Researcher: The target is a bacterial CRM domain-containing protein, and the binder is a 94-residue minibinder.

Target: MKTETKKLSPKQRKKLRGMAHHYDPVVMIGKHGLSESVTQALSDALLSHELIKVKFQNFKDQKKEIALKVETTTKSHLVGLVGNIAIFYKQNPDPKKRKIDY

Starting binder: QRELRRARRRFRRRIRRLRRLIERALEALPRDVPNGRNYQRYFDAAEDIEPTSAEGYARLYDYLADIFYNALFLLRLAREEREERREERRERRR

Structure prediction before any mutation:
């Protein structure tokens, strides 16, 4: 199922959030949401870094909805959403390129 | 068609200006900024697109606008990092 984030326990999610604490955001999601360029940027960043910080710009109520769309679109895990910052994790499918030990 | 003509009038000048703004922003980014090379690639991929529908113009505009917002965002982060290093050097001399 596309909504299965069960591979990450609460303990694992907390560890991933801690690892990302000092990260700078690498993608900003603006008022257009998941445009093609933003979607591509998210996918490329997750492939390269596995664990990324994303900034929302000028949103009020829609951040959670968009964050959940990111999960399904990129097949990643939303591990934190606080203020205008979301943290996403996607294990690299190639075991040799994995960088995150959670 | 009338809808395409209206969209073309509405968007062409804005898109031309936006492309120039993106060029300046990407040129100003340090080469080692994370994702900077990706935004250059996304921008280049859309360099010669001429939409054939009103929806196409809107999609192209959104695509480019988000590249611009992200380029400015990355540029601001890079400038803040330089400013922090400059401030640290001043503190050491005091």

Where do they meet?

Modeller: The binder's second and third helices cover a target surface comprising the stretch around V26 and M28, the H32 loop, and the helix bearing S37, A41 and D44. All structures and effects on binding here are computed, not measured.

Researcher: Take Y69→D, N70→I and F73→M in the binder's third helix. All three original residues touch target M28; N70 also hydrogen-bonds to its backbone, and F73 reaches P25 and K55. Are these mutations tolerated?

Modeller: No, predicted affinity falls, and the binder has no reliable placement. Losing aromatic surface and a backbone hydrogen bond could both matter.

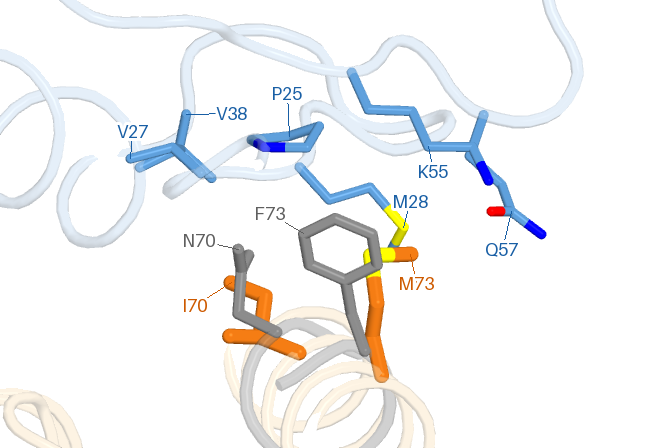
Binder F73→M and N70→I laid onto the earlier pose near target P25, M28 and K55, with old side chains gray, new ones orange and target residues blue. Here and below, any dashes link polar atoms that lie close in one sampled model; the text counts only contacts that most of the models share.

Researcher: Binder N38 grazes target D44, and binder D62 hydrogen-bonds to target H32. With N38→K and D62→Q, is the complex more or less stable?

Modeller: Less stable, by prediction, and its arrangement is uncertain. H32 may prefer an acidic partner, but the mutations can't be separated.

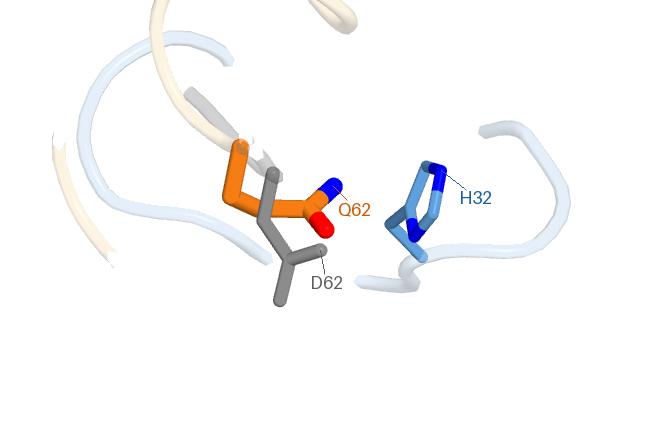
Binder D62→Q beside target H32.

Researcher: Evaluate Y39→M, in the second helix, where tyrosine rests against target A41.

Modeller: A worse binder, as modelled, with no dependable pose. A flexible methionine probably covers the small alanine less well than a rigid ring.

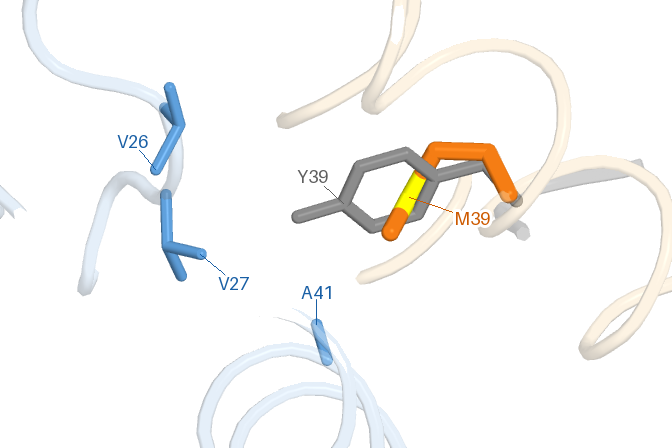
Binder Y39→M near target V26, V27 and A41.

Researcher: Binder L74, in the third helix, only brushes target V26. Would L74→F leave binding unaffected?

Modeller: No, predicted binding rises. F74 sits against V26, and binder Y69 gains contact with target H32. The larger ring probably reaches hydrophobic surface that leucine leaves exposed. This becomes the best design so far, the base for further mutations.

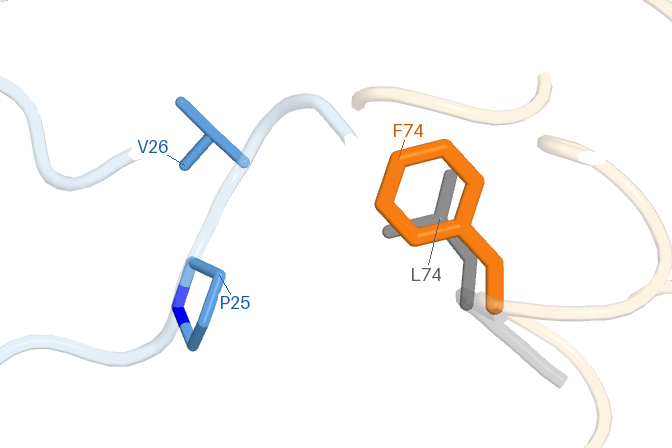
Binder L74→F near target P25 and V26.

Researcher: Next are D66→V, N70→S and F73→G. D66 hydrogen-bonds to target S35 and touches H32 and V38, while N70 and F73 meet M28. Is the effect positive, negative or null?

Modeller: Strongly negative for predicted affinity, with no trustworthy pose. The candidate probably strips away both hydrogen bonding and packing, and glycine may weaken the helix.

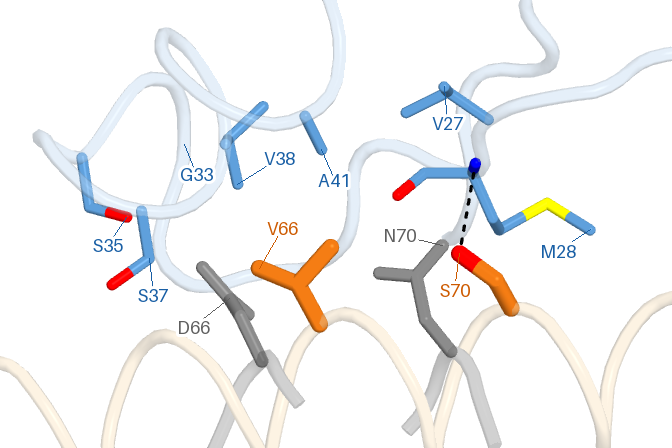
Binder D66→V and N70→S near target M28, S35 and V38.

Researcher: Are P34→F, N38→V and L77→V tolerated? Binder P34, in a loop, and N38 lack steady contacts here, while L77 touches target D24.

Modeller: No, computed affinity drops sharply and the placement is unresolved. Valine's poor fit to helices could matter at 38 and 77, but no single mutation can be blamed.

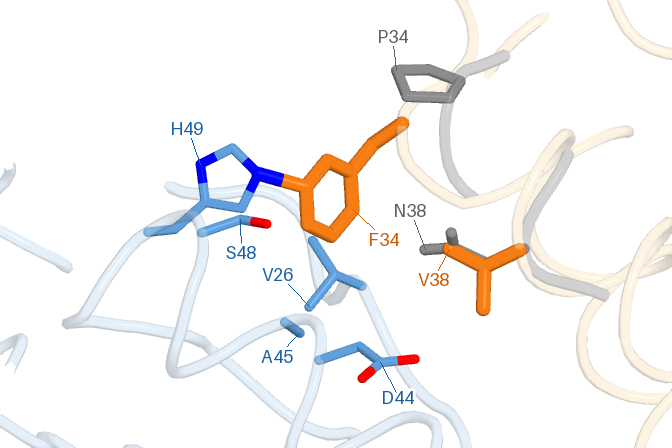
Binder P34→F and N38→V near target V26, D44 and H49.

Researcher: Binder Y63 lies against target E36 and S37, and its backbone hydrogen-bonds to S37. Does Y63→S make the complex more or less stable?

Modeller: Less stable in the prediction, without a clear pose. This version of the binder may depend on the ring's packing.

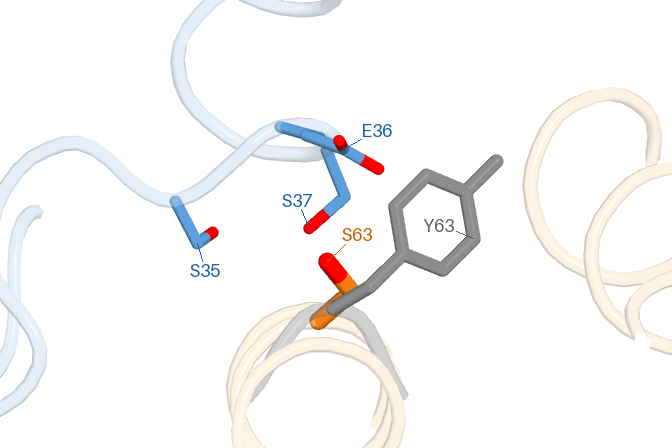
Binder Y63→S near target S35, E36 and S37.

Researcher: Evaluate Y63→F with Y69→Q. Y63 covers target E36 and S37, and Y69 now touches H32.

Modeller: A worse binder is predicted, its position uncertain. Keeping a ring at 63 isn't sufficient here; the missing hydroxyl or the lost ring at 69 could be responsible.

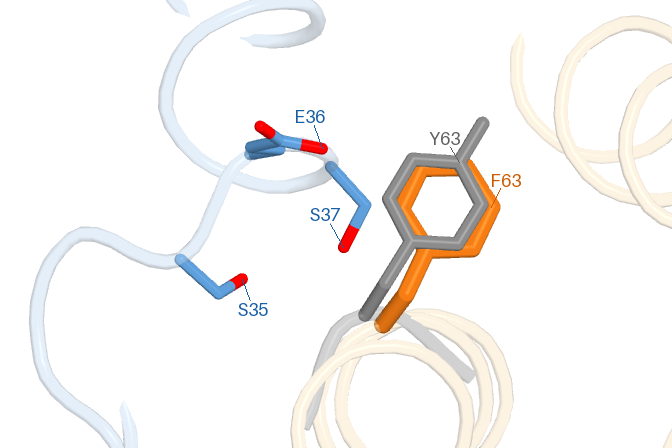
Binder Y63→F near target S35, E36 and S37.

Researcher: Would Y63→R with A65→R leave binding unaffected? The tyrosine meets target E36 and S37, and the alanine skims H32.

Modeller: No, predicted binding drops steeply, and no convincing pose emerges. Arginine might seem to suit E36, but these long, charged side chains may crowd the interface.

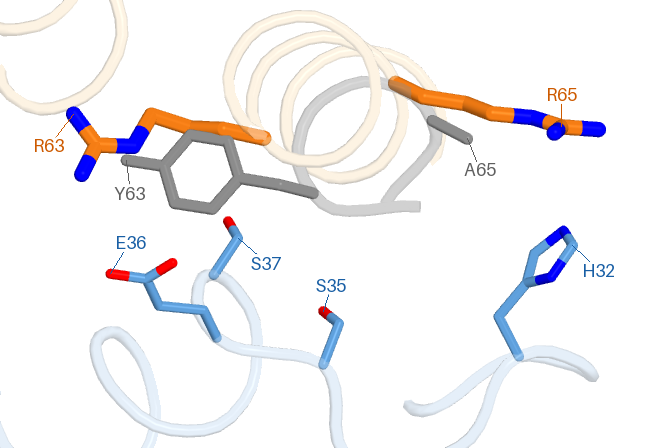
Binder Y63→R and A65→R near target H32, E36 and S37.

Researcher: Consider P34→F, N35→M and D62→E. P34 has no lasting contact, N35 hydrogen-bonds to the backbone of target V26, and D62 to H32. What is the effect on affinity?

Modeller: Strongly positive, as computed. F34 meets target V26, S48 and H49, and M35 nestles among V26, A41 and A45. E62 still touches H32, though binder Y69 no longer does. Added hydrophobic burial probably outweighs the lost hydrogen bonds. The credit belongs to the set, especially as P34→F also appears in an earlier losing candidate. This is now the best design so far.

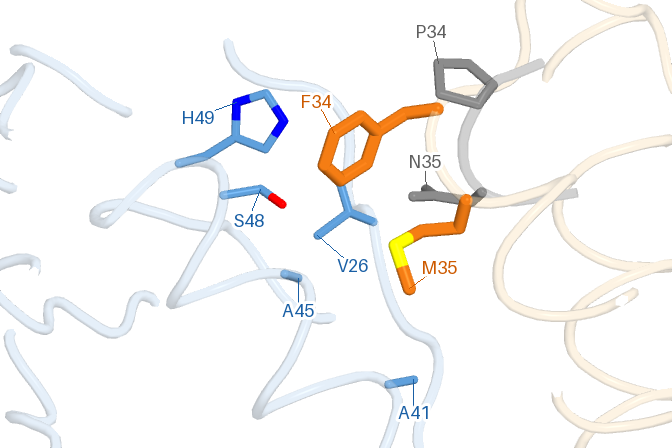
Binder N35→M and P34→F near target V26, A41, A45, S48 and H49.

Researcher: Are L75→I and E81→R tolerated? Neither third-helix residue has a steady target contact.

Modeller: Yes, and predicted affinity even improves. R81 forms a salt bridge with target D24, and binder L77 settles against D24, while I75 makes no consistent contact. Replacing an acid with a base near an aspartate is the likely reason, though it isn't isolated. Both mutations carry forward.

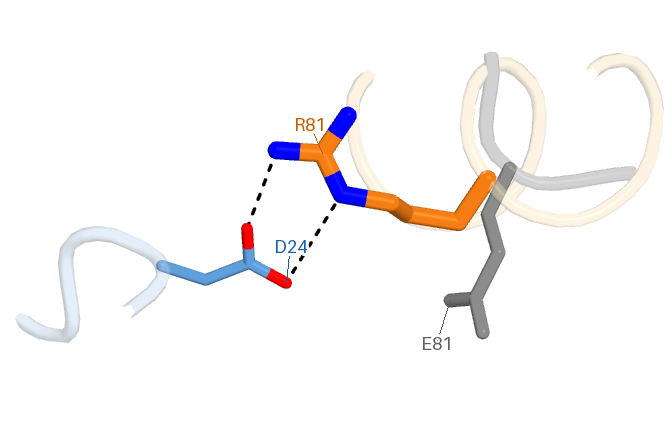
Binder E81→R beside target D24.

Researcher: With D66→W, replacing the aspartate that bonds to target S35 between H32 and V38, is the complex more or less stable?

Modeller: Much less stable, by prediction, with no credible pose. The spot probably needs a compact hydrogen-bond acceptor, which would also fit the loss in the candidate containing valine there.

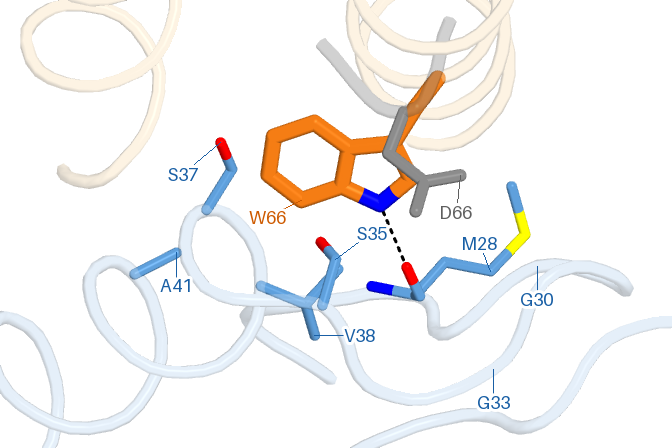
Binder D66→W near target G33, S35, S37 and V38.

Researcher: Evaluate Y63→S on the current design, where tyrosine still lies against target E36 and S37.

Modeller: About equivalent in predicted binding, so the tyrosine stays. S63 keeps the backbone bond to S37 and adds hydrogen bonding to that residue. This may offset the lost packing, and the interface gained since the earlier Y63→S candidate may make the ring less necessary.

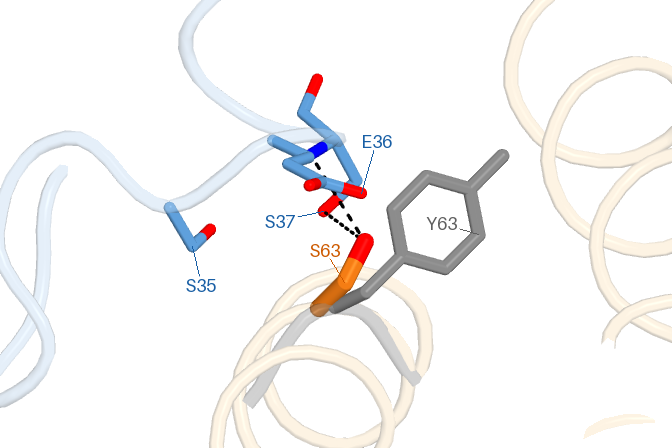
Binder Y63→S near target S35, E36 and S37.

Researcher: Would Y42→F, Y63→S and E80→R leave binding unaffected? Binder Y42 touches target Q40 and A41, hydrogen-bonding to D44 and the Q40 backbone. Y63 covers E36 and S37, and E80 has no regular partner.

Modeller: No, predicted binding falls a long way. F42 loses those bonds and shifts to E36 and S37, S63 bonds to the E36 backbone, and R80 finds no steady partner. Binder F74 gains target P25. The shift suggests a less well seated second helix.

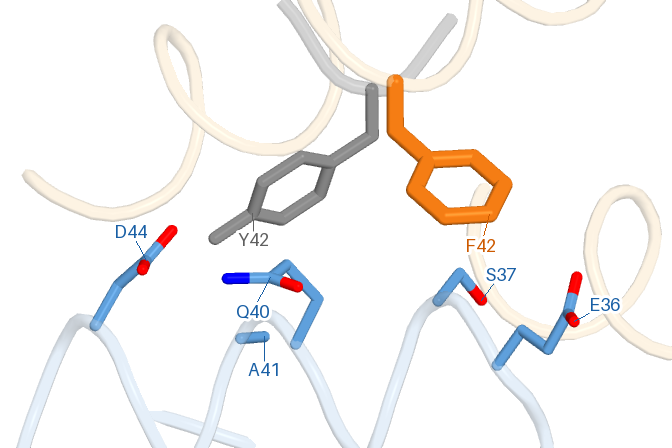
Binder Y42→F near target E36, S37, Q40, A41 and D44.

Researcher: What is the effect of Y42→F alone, removing the hydroxyl that bonds to target Q40 and D44?

Modeller: Essentially null for predicted affinity. The ring stays against Q40 and A41, and binder F74 again reaches target P25. The hydroxyl seems dispensable in otherwise unchanged surroundings. The best design so far keeps Y42.

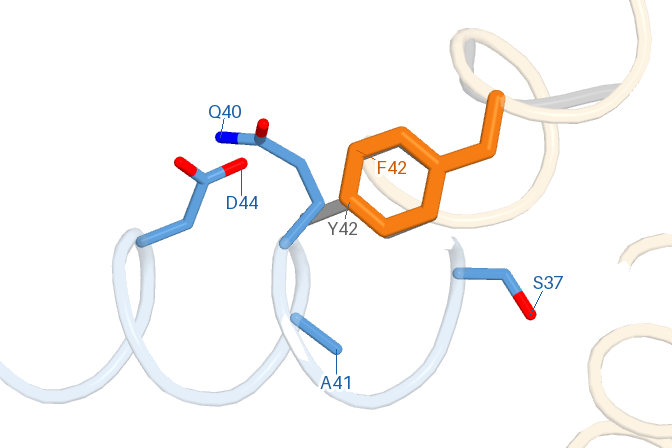
Binder Y42→F near target Q40, A41 and D44.

Researcher: Is Y42→F tolerated with A65→D? Y42 sits at target Q40, A41 and D44, and A65 lightly touches H32.

Modeller: No, the predicted loss is large. D65 only grazes K31 and H32, while F42 loses steady contact, binder Y39 leaves target A41, and Y63 loses its backbone bond to S37. Since Y42→F alone is neutral, A65→D is implicated, at least in this pairing. Charge may fit poorly there, as the candidate with R65 also hints.

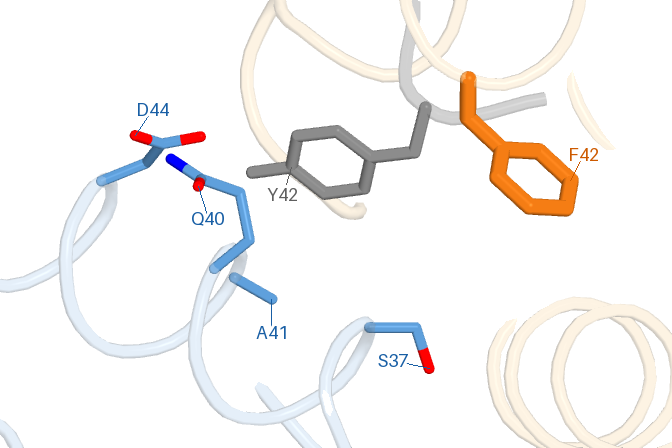
Binder Y42→F near target S37, Q40, A41 and D44.

Researcher: Now combine Y42→F with E62→W and F74→Y. E62 touches target H32, and F74 meets V26 and V27. Is the complex more or less stable?

Modeller: Far less stable, as modelled. F42 stays on Q40 and A41, and W62 on H32, which gains a hydrogen bond from binder D66. Y74 bonds to the V26 backbone but loses V27, while binder M35 leaves V26 and F73 leaves K55. Bulk at 62 or a hydroxyl at 74 may disturb the packing.

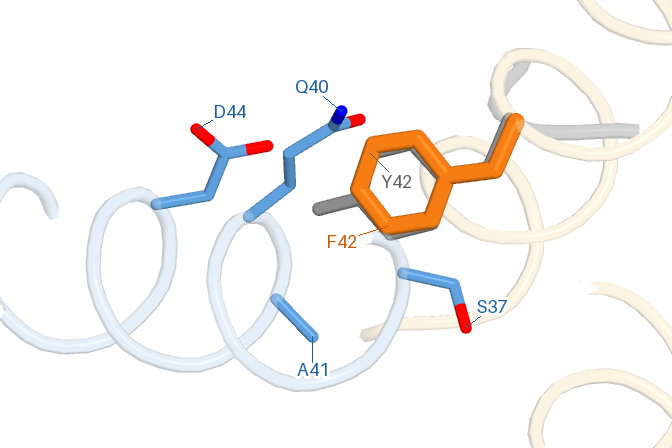
Binder Y42→F near target S37, Q40, A41 and D44.

Researcher: Evaluate Y42→F with Y63→S, changing the tyrosines on target Q40 and A41 and on E36 and S37.

Modeller: A worse binder in the prediction, although each mutation alone is neutral on this design. F42 moves to E36 and S37, and S63 bonds to their backbones. Binder N38 gains target D44, and F74 gains P25. Perhaps, with its hydroxyl gone, the ring at 42 drifts toward the space vacated by Y63. The loss is smaller than with E80→R included, an extra cost the contacts don't explain.

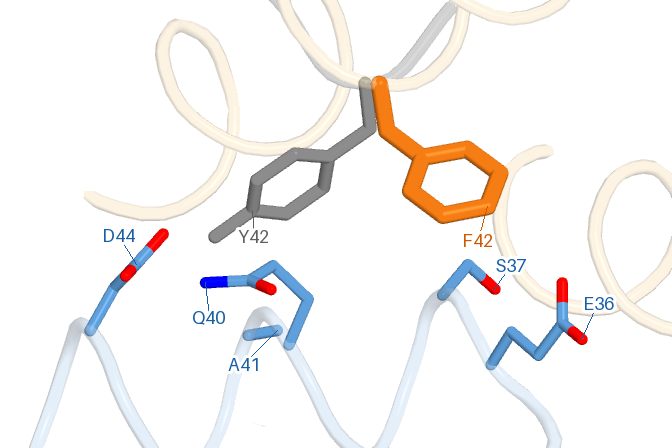
Binder Y42→F near target E36, S37, Q40, A41 and D44.

Researcher: Which design is best overall?

Modeller: The one carrying P34→F, N35→M, D62→E, L74→F, L75→I and E81→R. Its modelled interface is confident, and its predicted binding is far better than the starting binder's.

Final binder: QRELRRARRRFRRRIRRLRRLIERALEALPRDVFMGRNYQRYFDAAEDIEPTSAEGYARLYEYLADIFYNALFFIRLARERREERREERRERRR

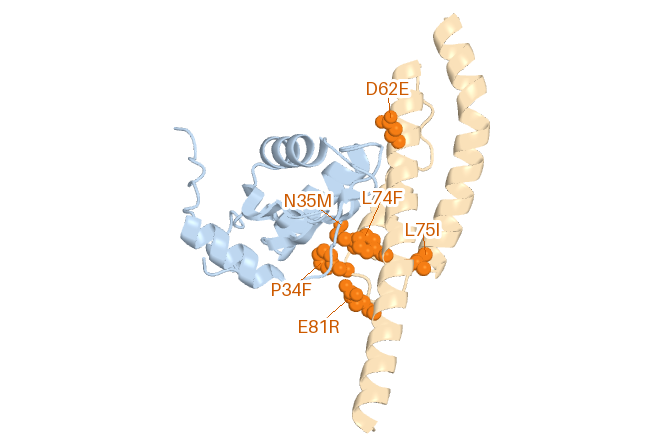
The final complex, with the target pale blue, the binder pale orange and side chains that differ from the start as orange spheres.

Researcher: What does this target want from a binder?

Modeller: The predictions favor hydrophobic cover around target V26, A41 and A45, supplied by binder F34, M35, Y39 and F74, with F73 over P25 and M28. They favor compact polar side chains in the middle: D66 for target S35 and N70 for the M28 backbone. At the edges, binder R41 pairs with target D44, R81 with D24, and E62 lies against H32. Support for several of these comes only from contacts or combined mutations.

They disfavor tryptophan at binder position 66, methionine at 39, and the combinations with charge at 65 or with W62 and Y74. Finally, they favor keeping at least one of Y42 and Y63, since the improved design is predicted to tolerate Y42→F or Y63→S, but not both together.